# Substitutions in a minibinder against a PTS EIIB domain

Target sequence: MLILRVDDRLIHGQVIAGWVRPLGIHCIVLASDRISRDEWTCSAYRLAIPDGIEFSCYTLNECVKHIPAENKQRIMILVESVSEASELIKKGLLVPEINVGGLGYREGTREVAPYIYLSTSDIKSVVHLHSLGIKITGKQLPNSVAVDVVKKLAGIK

Starting binder sequence: HKWTDEDRDQFAEAIDKKLEIQDELEEEELSEEDLDRLERKIEKEAEEVEKLPVGNDERFKQGIKSLREMLEERFAEQ

Predicted complex (target, then binder):
Amino acid sequence: MLILRVDDRLIHGQVIAGWVRPLGIHCIVLASDRISRDEWTCSAYRLAIPDGIEFSCYTLNECVKHIPAENKQRIMILVESVSEASELIKKGLLVPEINVGGLGYREGTREVAPYIYLSTSDIKSVVHLHSLGIKITGKQLPNSVAVDVVKKLAGIK
Amino acid sequence: HKWTDEDRDQFAEAIDKKLEIQDELEEEELSEEDLDRLERKIEKEAEEVEKLPVGNDERFKQGIKSLREMLEERFAEQ
Repeated sequence: MLILRVDDRLIHGQVIAGWVRPLGIHCIVLASDRISRDEWTCSAYRLAIPDGIEFSCYTLNECVKHIPAENKQRIMILVESVSEASELIKKGLLVPEINVGGLGYREGTREVAPYIYLSTSDIKSVVHLHSLGIKITGKQLPNSVAVDVVKKLAGIK
Repeated sequence: HKWTDEDRDQFAEAIDKKLEIQDELEEEELSEEDLDRLERKIEKEAEEVEKLPVGNDERFKQGIKSLREMLEERFAEQ
């Protein structure tokens, strides 16, 4: 099982309690070129990881290199943005779906769901990913009603 | 340490604020007023971090120190 989640808060209580524990995820990868070079921020996130769960901070390139094509572990990959998720897929990450779990309000963003606000750049990334056959689903929790991000964007006229 | 979900949420918020301050300190042009404002934000963040269950952890102390060092470098560029 390989879950690619977009969450601008990355690792927080909802991720651990709502996704990691219930789904039996044993490996969390934080994929960010910016954060992976910030040893203090990576170390801080590691403190929040429950015992028995593997945690890695990778650049986007390292993430694709270290995630095997044949995955036998339950892995969650966390990225801050749709653009970074798109870049991972461009670099060869094989996933059928992207979970958008949280993208907060910023000036100039468009609301797709109460927990999903997309900039113009985010929308371009979503459209591109959709053209590649990637499903973009909004869910805060695994049992949440799924939001089809592409359909929501098409419905906003 | 035995973390609650609330502890993790507060922790994530603290990291987010540190990253926001870091981003502002990395902006190409910062006025002296901007640097004074960022100094106040750094000290407020340091105060909030001390309230966390693990606020005295050396990693958080070093994170705050890193922000202070970045701020000093930007003042020196004035």

The target is a PTS EIIB type-4 domain-containing protein from Bacteria candidate phyla. The site includes a helical face bearing target W40, T41, S43, A44, Y45, L47 and A48, a loop with R9, I11 and H12, and charged neighbours such as R21, R34 and D38. No binder here has been made or tested, so all structures and binding effects are predictions.

Each step alters the 78-residue binder and compares it with the parent sequence, the best design so far. Residues belong to the binder unless identified as the target's.

## Along helix 1

Q: The starting binder has no reliable modelled placement on the target, so D23 has no known partners. In what direction, if any, would D23W move predicted binding?

A: It stays about where it is, and the parent sequence is kept. The variant's placement is just as uncertain, so contacts cannot explain the result.

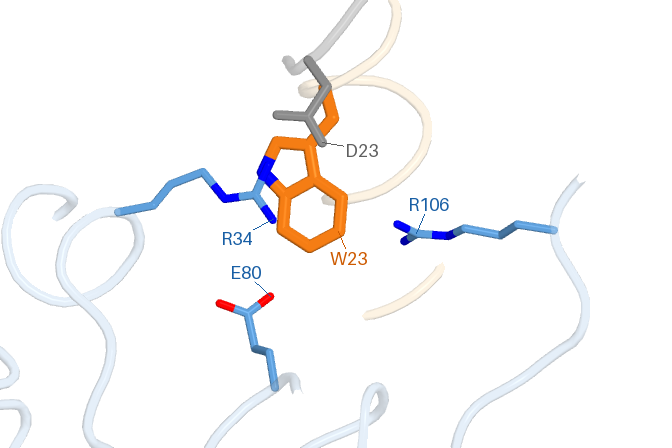
D23W with target R34, E80 and R106; close-ups show the old side chain gray, the new one orange and target residues blue. Here and below, any dashes link polar atoms that lie close in one sampled model; a bond that most other predictions lack is treated as absent in the text.

Q: R8K keeps the positive charge at another position with unknown contacts. Is a colleague right to expect poorer binding than for the parent sequence?

A: Yes, predicted binding falls, and R8 stays. Lysine offers fewer hydrogen bonds than arginine, but without a dependable pose we cannot tell whether that matters.

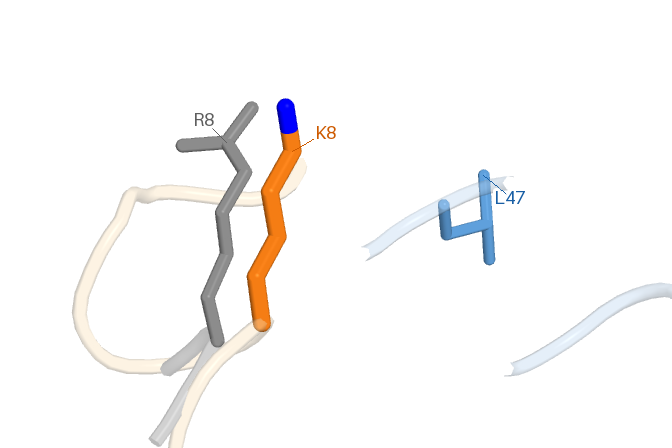
R8K with target L47, the old binder laid onto the new pose.

Q: Were the binder to carry A12T and L19Y in helix 1 and Q62I in helix 3, all at positions without assigned contacts, how would it fare?

A: Likely worse than the parent sequence, so none is kept. The pose remains unsettled, and the three effects cannot be separated.

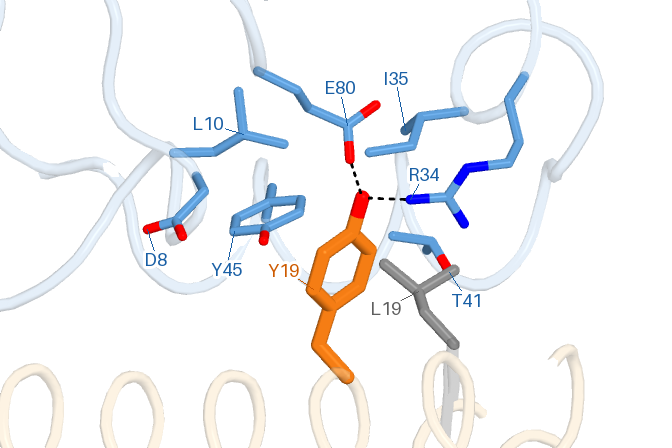
L19Y with target D8, L10, R34, I35, T41, Y45 and E80.

## Around target W40 and L47

Q: R59, in helix 3, also has no reliable contacts. Is R59P predicted to strengthen or weaken binding?

A: To strengthen it greatly, and this variant becomes the parent sequence. The binder now has a well-defined pose, with P59 against target S43, A44 and L47. Proline is often tolerated near the start of a helix, and its compact ring probably lets the two helices approach more closely than a long, charged arginine does.

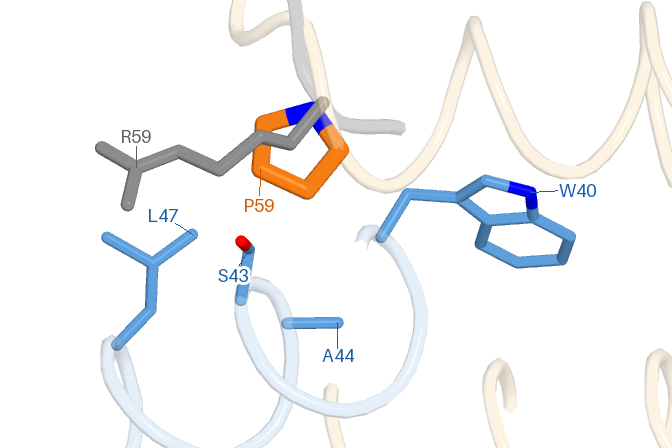
R59P with target W40, S43, A44 and L47.

Q: W3, in a loop near the binder's N terminus, rests against target L47. Is W3L favourable or unfavourable for binding?

A: Favourable in the prediction, and it is carried forward. L3 only grazes target L47, so added contact does not explain the gain. Perhaps the bulky indole is awkward to accommodate here.

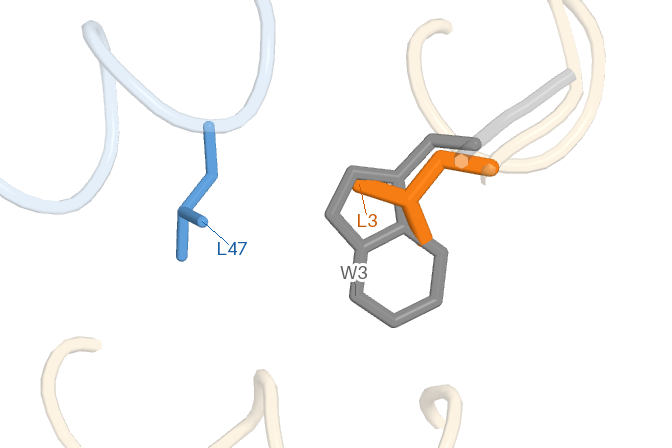
W3L with target L47, the old binder laid onto the new pose.

Q: This step combines N56D, P59A and Q62E. Loop residue N56 touches target L47, P59 meets target W40, S43, A44 and L47, and Q62 leans on target W40. Which is predicted to bind more tightly, variant or parent sequence?

A: The parent sequence, which stays. E62 still meets target W40, but D56 has no lasting contact, and A59 reaches only target S43 and A44. Thinner packing around target L47 is a plausible cause, though no single substitution can be blamed.

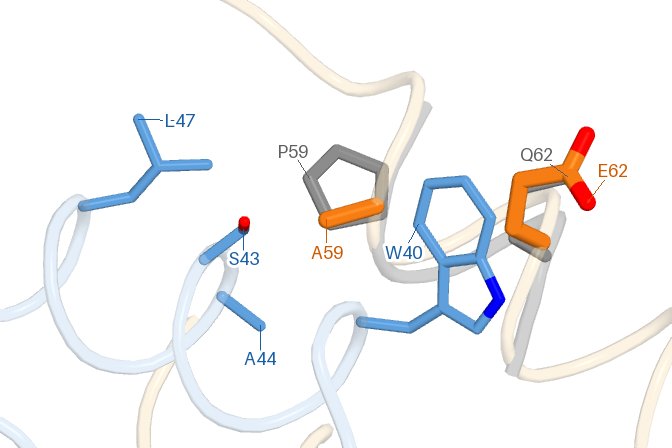
P59A and Q62E with target W40, S43, A44 and L47.

## The helical face and its charged rim

Q: I15, in helix 1, sits on target A44 and Y45. Which way, if any, would I15M move predicted binding?

A: Sharply downward, so I15 remains. M15 touches both residues and target T41 too, so the list of partners does not account for the drop. The rigid, branched isoleucine may fit this surface in a way that a longer, flexible methionine cannot.

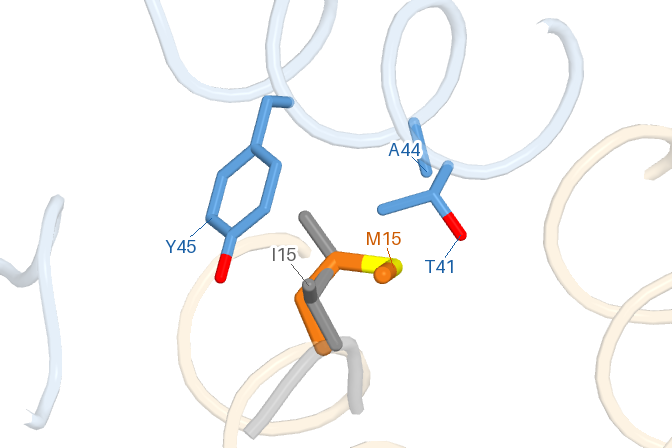
I15M with target T41, A44 and Y45.

Q: D23 forms a salt bridge with target R34, and Q62 lies against target W40. Is it true, as a colleague thinks, that D23A with Q62R should bind more poorly?

A: Yes, predicted binding is far weaker, and both are dropped. A23 loses the bridge, while R62 merely brushes target E39, W40 and S43. Elsewhere, D9 gains a hydrogen bond to the backbone of target G13, but K18 trades its polar links to target D38 and T41 for contact with target W40, which P59 leaves. Lost charge pairing may be the cost, but either substitution could contribute.

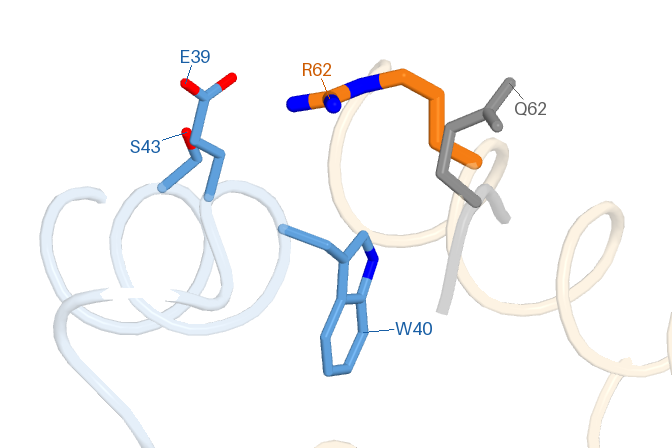
Q62R with target E39, W40 and S43.

Q: F11, in helix 1, covers target L47 and A48, and N56 also touches target L47. How would a binder carrying F11V and N56V fare?

A: It is expected to bind less well, so the parent sequence stands. Both valines keep those partners, yet K18 again gives up target D38 and T41 for target W40, and the contacts of L19 and P59 shift. The pair may seat the binder differently, at the expense of polar contacts farther away.

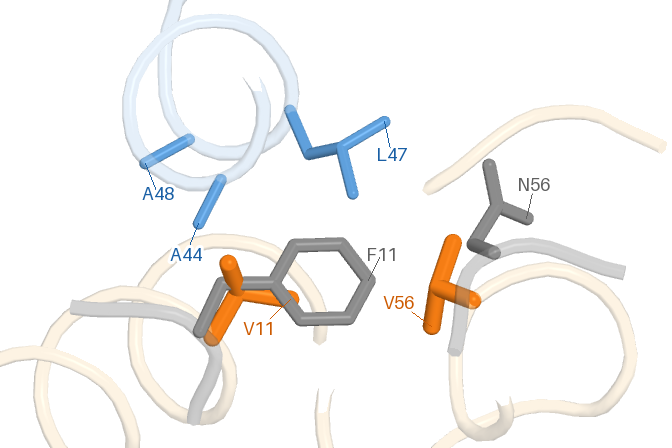
F11V and N56V with target A44, L47 and A48.

Q: Q62L puts a hydrophobic side chain where glutamine meets target W40. Is it predicted to strengthen or weaken binding?

A: To weaken it, and Q62 stays. L62 still touches target W40, but P59 no longer does. Leucine's branched shape may disturb how the two positions share that ring.

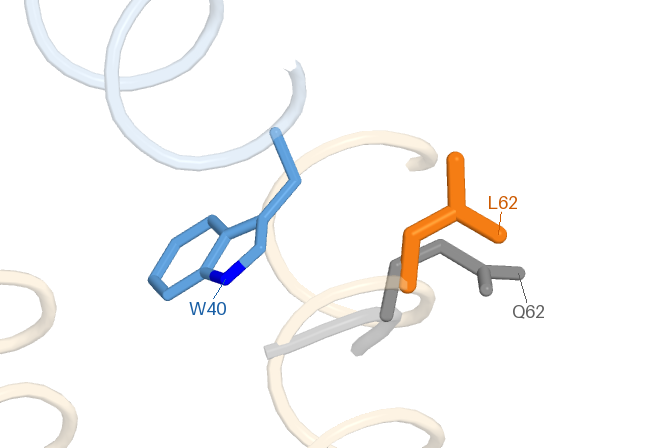
Q62L with target W40.

Q: L19, in helix 1, only lightly contacts target R34, I35, T41 and Y45. Is L19D favourable or unfavourable?

A: Strongly unfavourable for predicted binding, so it is discarded. D19 bridges to target R34, but D23 loses its own bridge there, K18 loses its hydrogen bond to target T41, and contacts around R8 and D9 rearrange. Aspartate probably competes with D23 while paying to shed water beside nonpolar target residues.

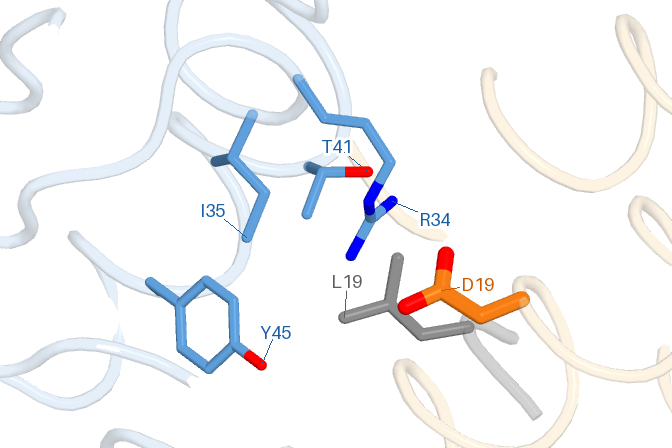
L19D with target R34, I35, T41 and Y45.

## From target I11 and H12 across to R34

Q: Take F11L, A12L and S66Q together. F11 lies on target L47 and A48, A12 just reaches target I11, H12 and A48, and S66, in helix 3, has no consistent partner. Which should bind more tightly, variant or parent sequence?

A: The variant, by prediction, and all three are carried forward. L12 nestles among target I11, H12, Y45 and A48, L11 keeps target A48, and Q66 skims target D38 and W40. R8 also gains hydrogen bonds to the target backbone at L47 and I49. Filling the space beyond alanine is an appealing explanation, but this step does not isolate it.

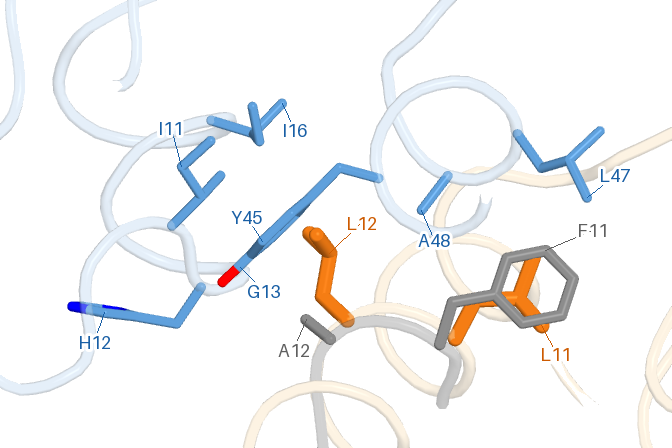
A12L and F11L with target I11, H12, G13, I16, Y45, L47 and A48.

Q: Q62 still rests on target W40. In what direction would Q62E alone move predicted binding?

A: Hardly at all, and the parent sequence is unchanged. E62 keeps the contact, probably because it has nearly the shape of glutamine. This hints that N56D or P59A caused the earlier loss, although the parent sequence differs.

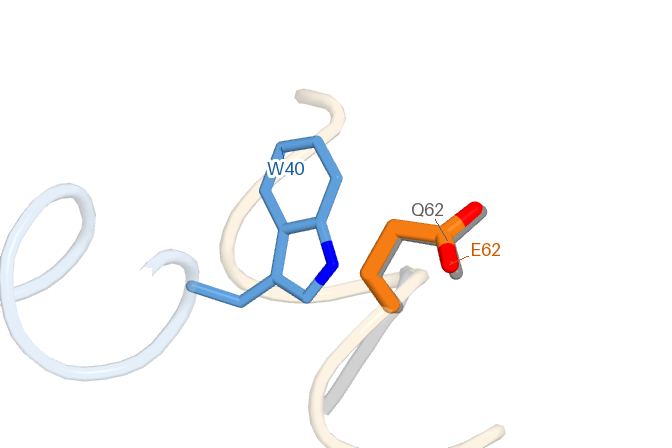
Q62E with target W40.

Q: L19 now sits against target T41. A colleague expects L19Y on its own to weaken binding; would you agree?

A: The prediction sides with the colleague, and L19 stays. Y19 contacts target R34, I35 and T41 and hydrogen-bonds to target D38 and T41. However, K18 loses its bond to target T41, and R8 its salt bridge with target D51. The large ring seems to gain contacts by displacing more useful ones.

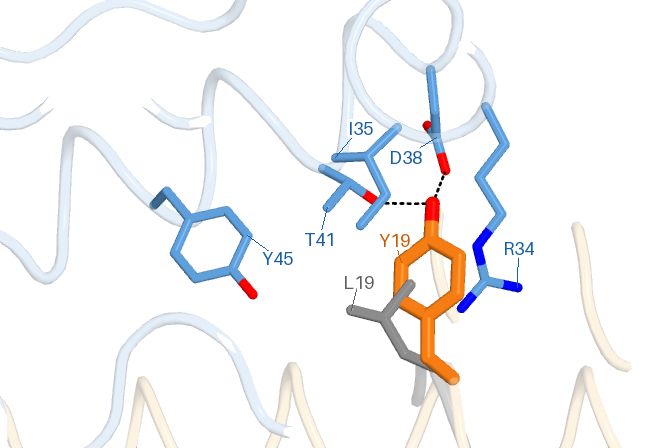
L19Y with target R34, I35, D38, T41 and Y45.

Q: Q22, in helix 1, grazes target R34 and D38, while D57, in helix 3, grazes target L47. Were the binder to carry Q22E and D57K, how would it fare?

A: Better in the prediction, and both enter the parent sequence. E22 forms a salt bridge with target R34, despite the nearby negative charge of target D38. K57 has no stable target contact, and among other shifts L11 gains target L47 while L19 loses target T41. The new bridge may help because it leaves that of D23 intact, though D57K could also contribute.

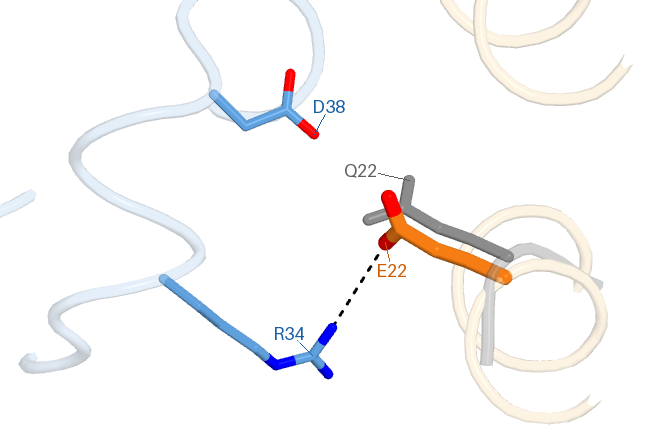
Q22E with target R34 and D38.

## The target loop from R9 to H12

Q: E13, in helix 1, forms a salt bridge with target R9. Is E13D predicted to strengthen or weaken binding?

A: Neither; it stays about the same, and E13 is retained. The shorter D13 scarcely reaches target R9. This bridge may be dispensable because D16 pairs with the same arginine.

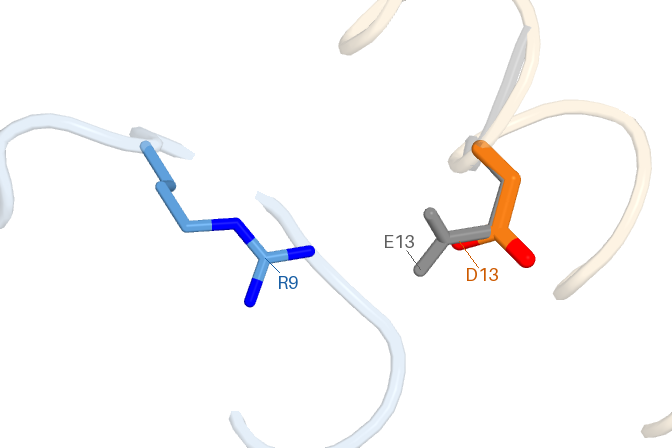
E13D with target R9.

Q: L12 contacts target I11, H12, Y45 and A48. Is L12V favourable or unfavourable?

A: Unfavourable for predicted binding, so L12 stays. V12 keeps only target H12, and E13 loses its bridge to target R9. Valine is hydrophobic too, but appears too short to span the gap between the target's loop and helix.

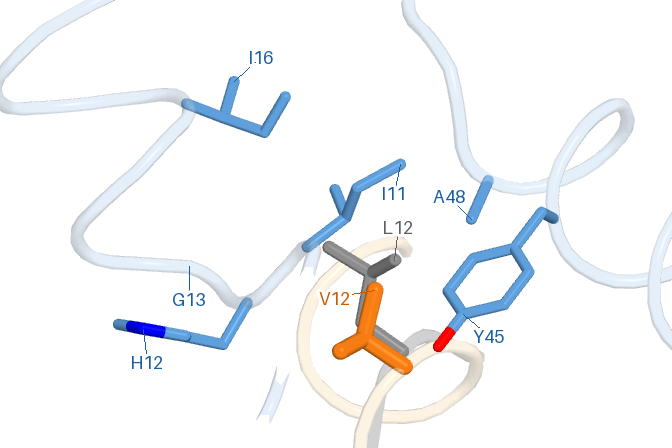
L12V with target I11, H12, G13, I16, Y45 and A48.

Q: D16W replaces the other helix 1 salt bridge to target R9. Which is expected to bind more tightly, variant or parent sequence?

A: Neither; they look equivalent, and D16 is kept. W16 lies against target D8 and R9, and that packing may offset the lost charge pair.

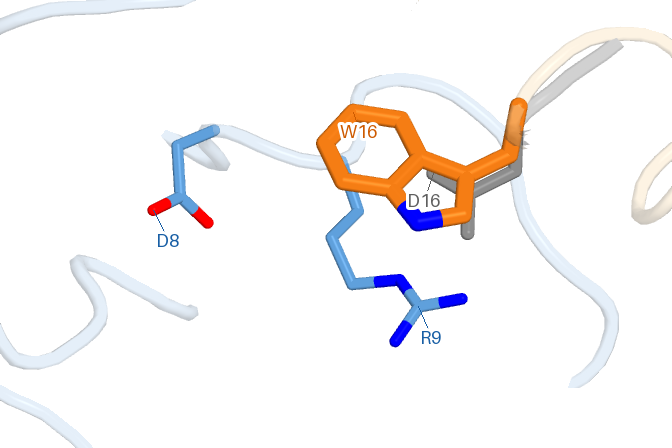
D16W with target D8 and R9.

Q: L12 sits among target I11, H12, Y45 and A48, while K18 bridges to target D38 and hydrogen-bonds to target T41. Where would L12D with K18R move predicted binding?

A: Far downward, and neither is kept. R18 preserves both lysine contacts, but D12 touches only target H12. E22 also loses its bridge to target R34, and Q66 a hydrogen bond to target D38. A charge in a largely nonpolar hollow is the likelier culprit, although K18R is not examined alone.

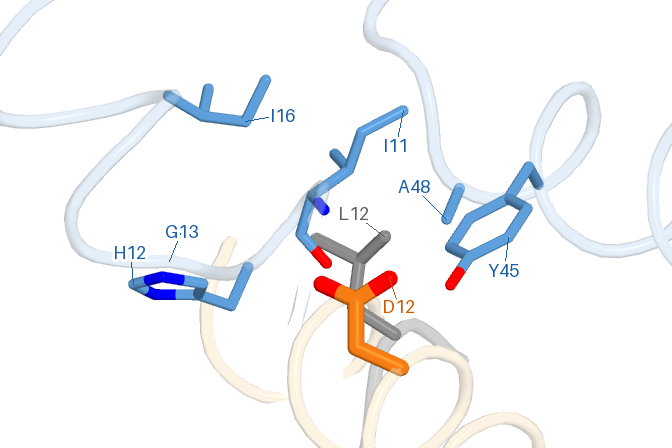
L12D with target I11, H12, G13, I16, Y45 and A48.

## The whole interface

The best design overall carries W3L, F11L, A12L, Q22E, D57K, R59P and S66Q. Its predicted binding is far better than that of the start, and its interface is modelled with confidence.

Final binder sequence: HKLTDEDRDQLLEAIDKKLEIEDELEEEELSEEDLDRLERKIEKEAEEVEKLPVGNKEPFKQGIKQLREMLEERFAEQ

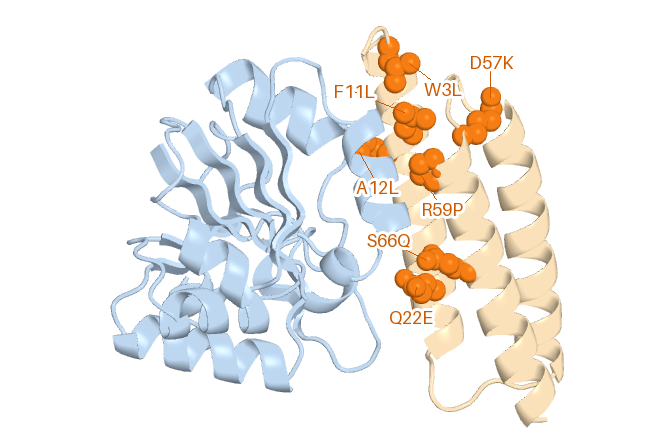
The final complex, with the target pale blue, the binder pale orange and side chains that differ from the start as orange spheres.

The predictions favour a closely fitted nonpolar centre: proline at 59 against target W40, S43, A44 and L47, isoleucine at 15 on target A44 and Y45, and leucine at 12 between the target's loop and helix. L11 and F60 extend this surface. Leucine is preferred to tryptophan at 3, and glutamine or glutamate suits 62 beside target W40.

Around that centre, the favoured design offers complementary polar groups: E22 and D23 for target R34, K18 and Q66 for target D38, and D5 for target R21. Either bridge to target R9 appears individually replaceable.

The predictions argue against a short or charged residue at 12, methionine at 15, aspartate or tyrosine at 19, and leucine at 62. They also caution against judging a substitution by the contacts it adds without checking what its neighbours lose.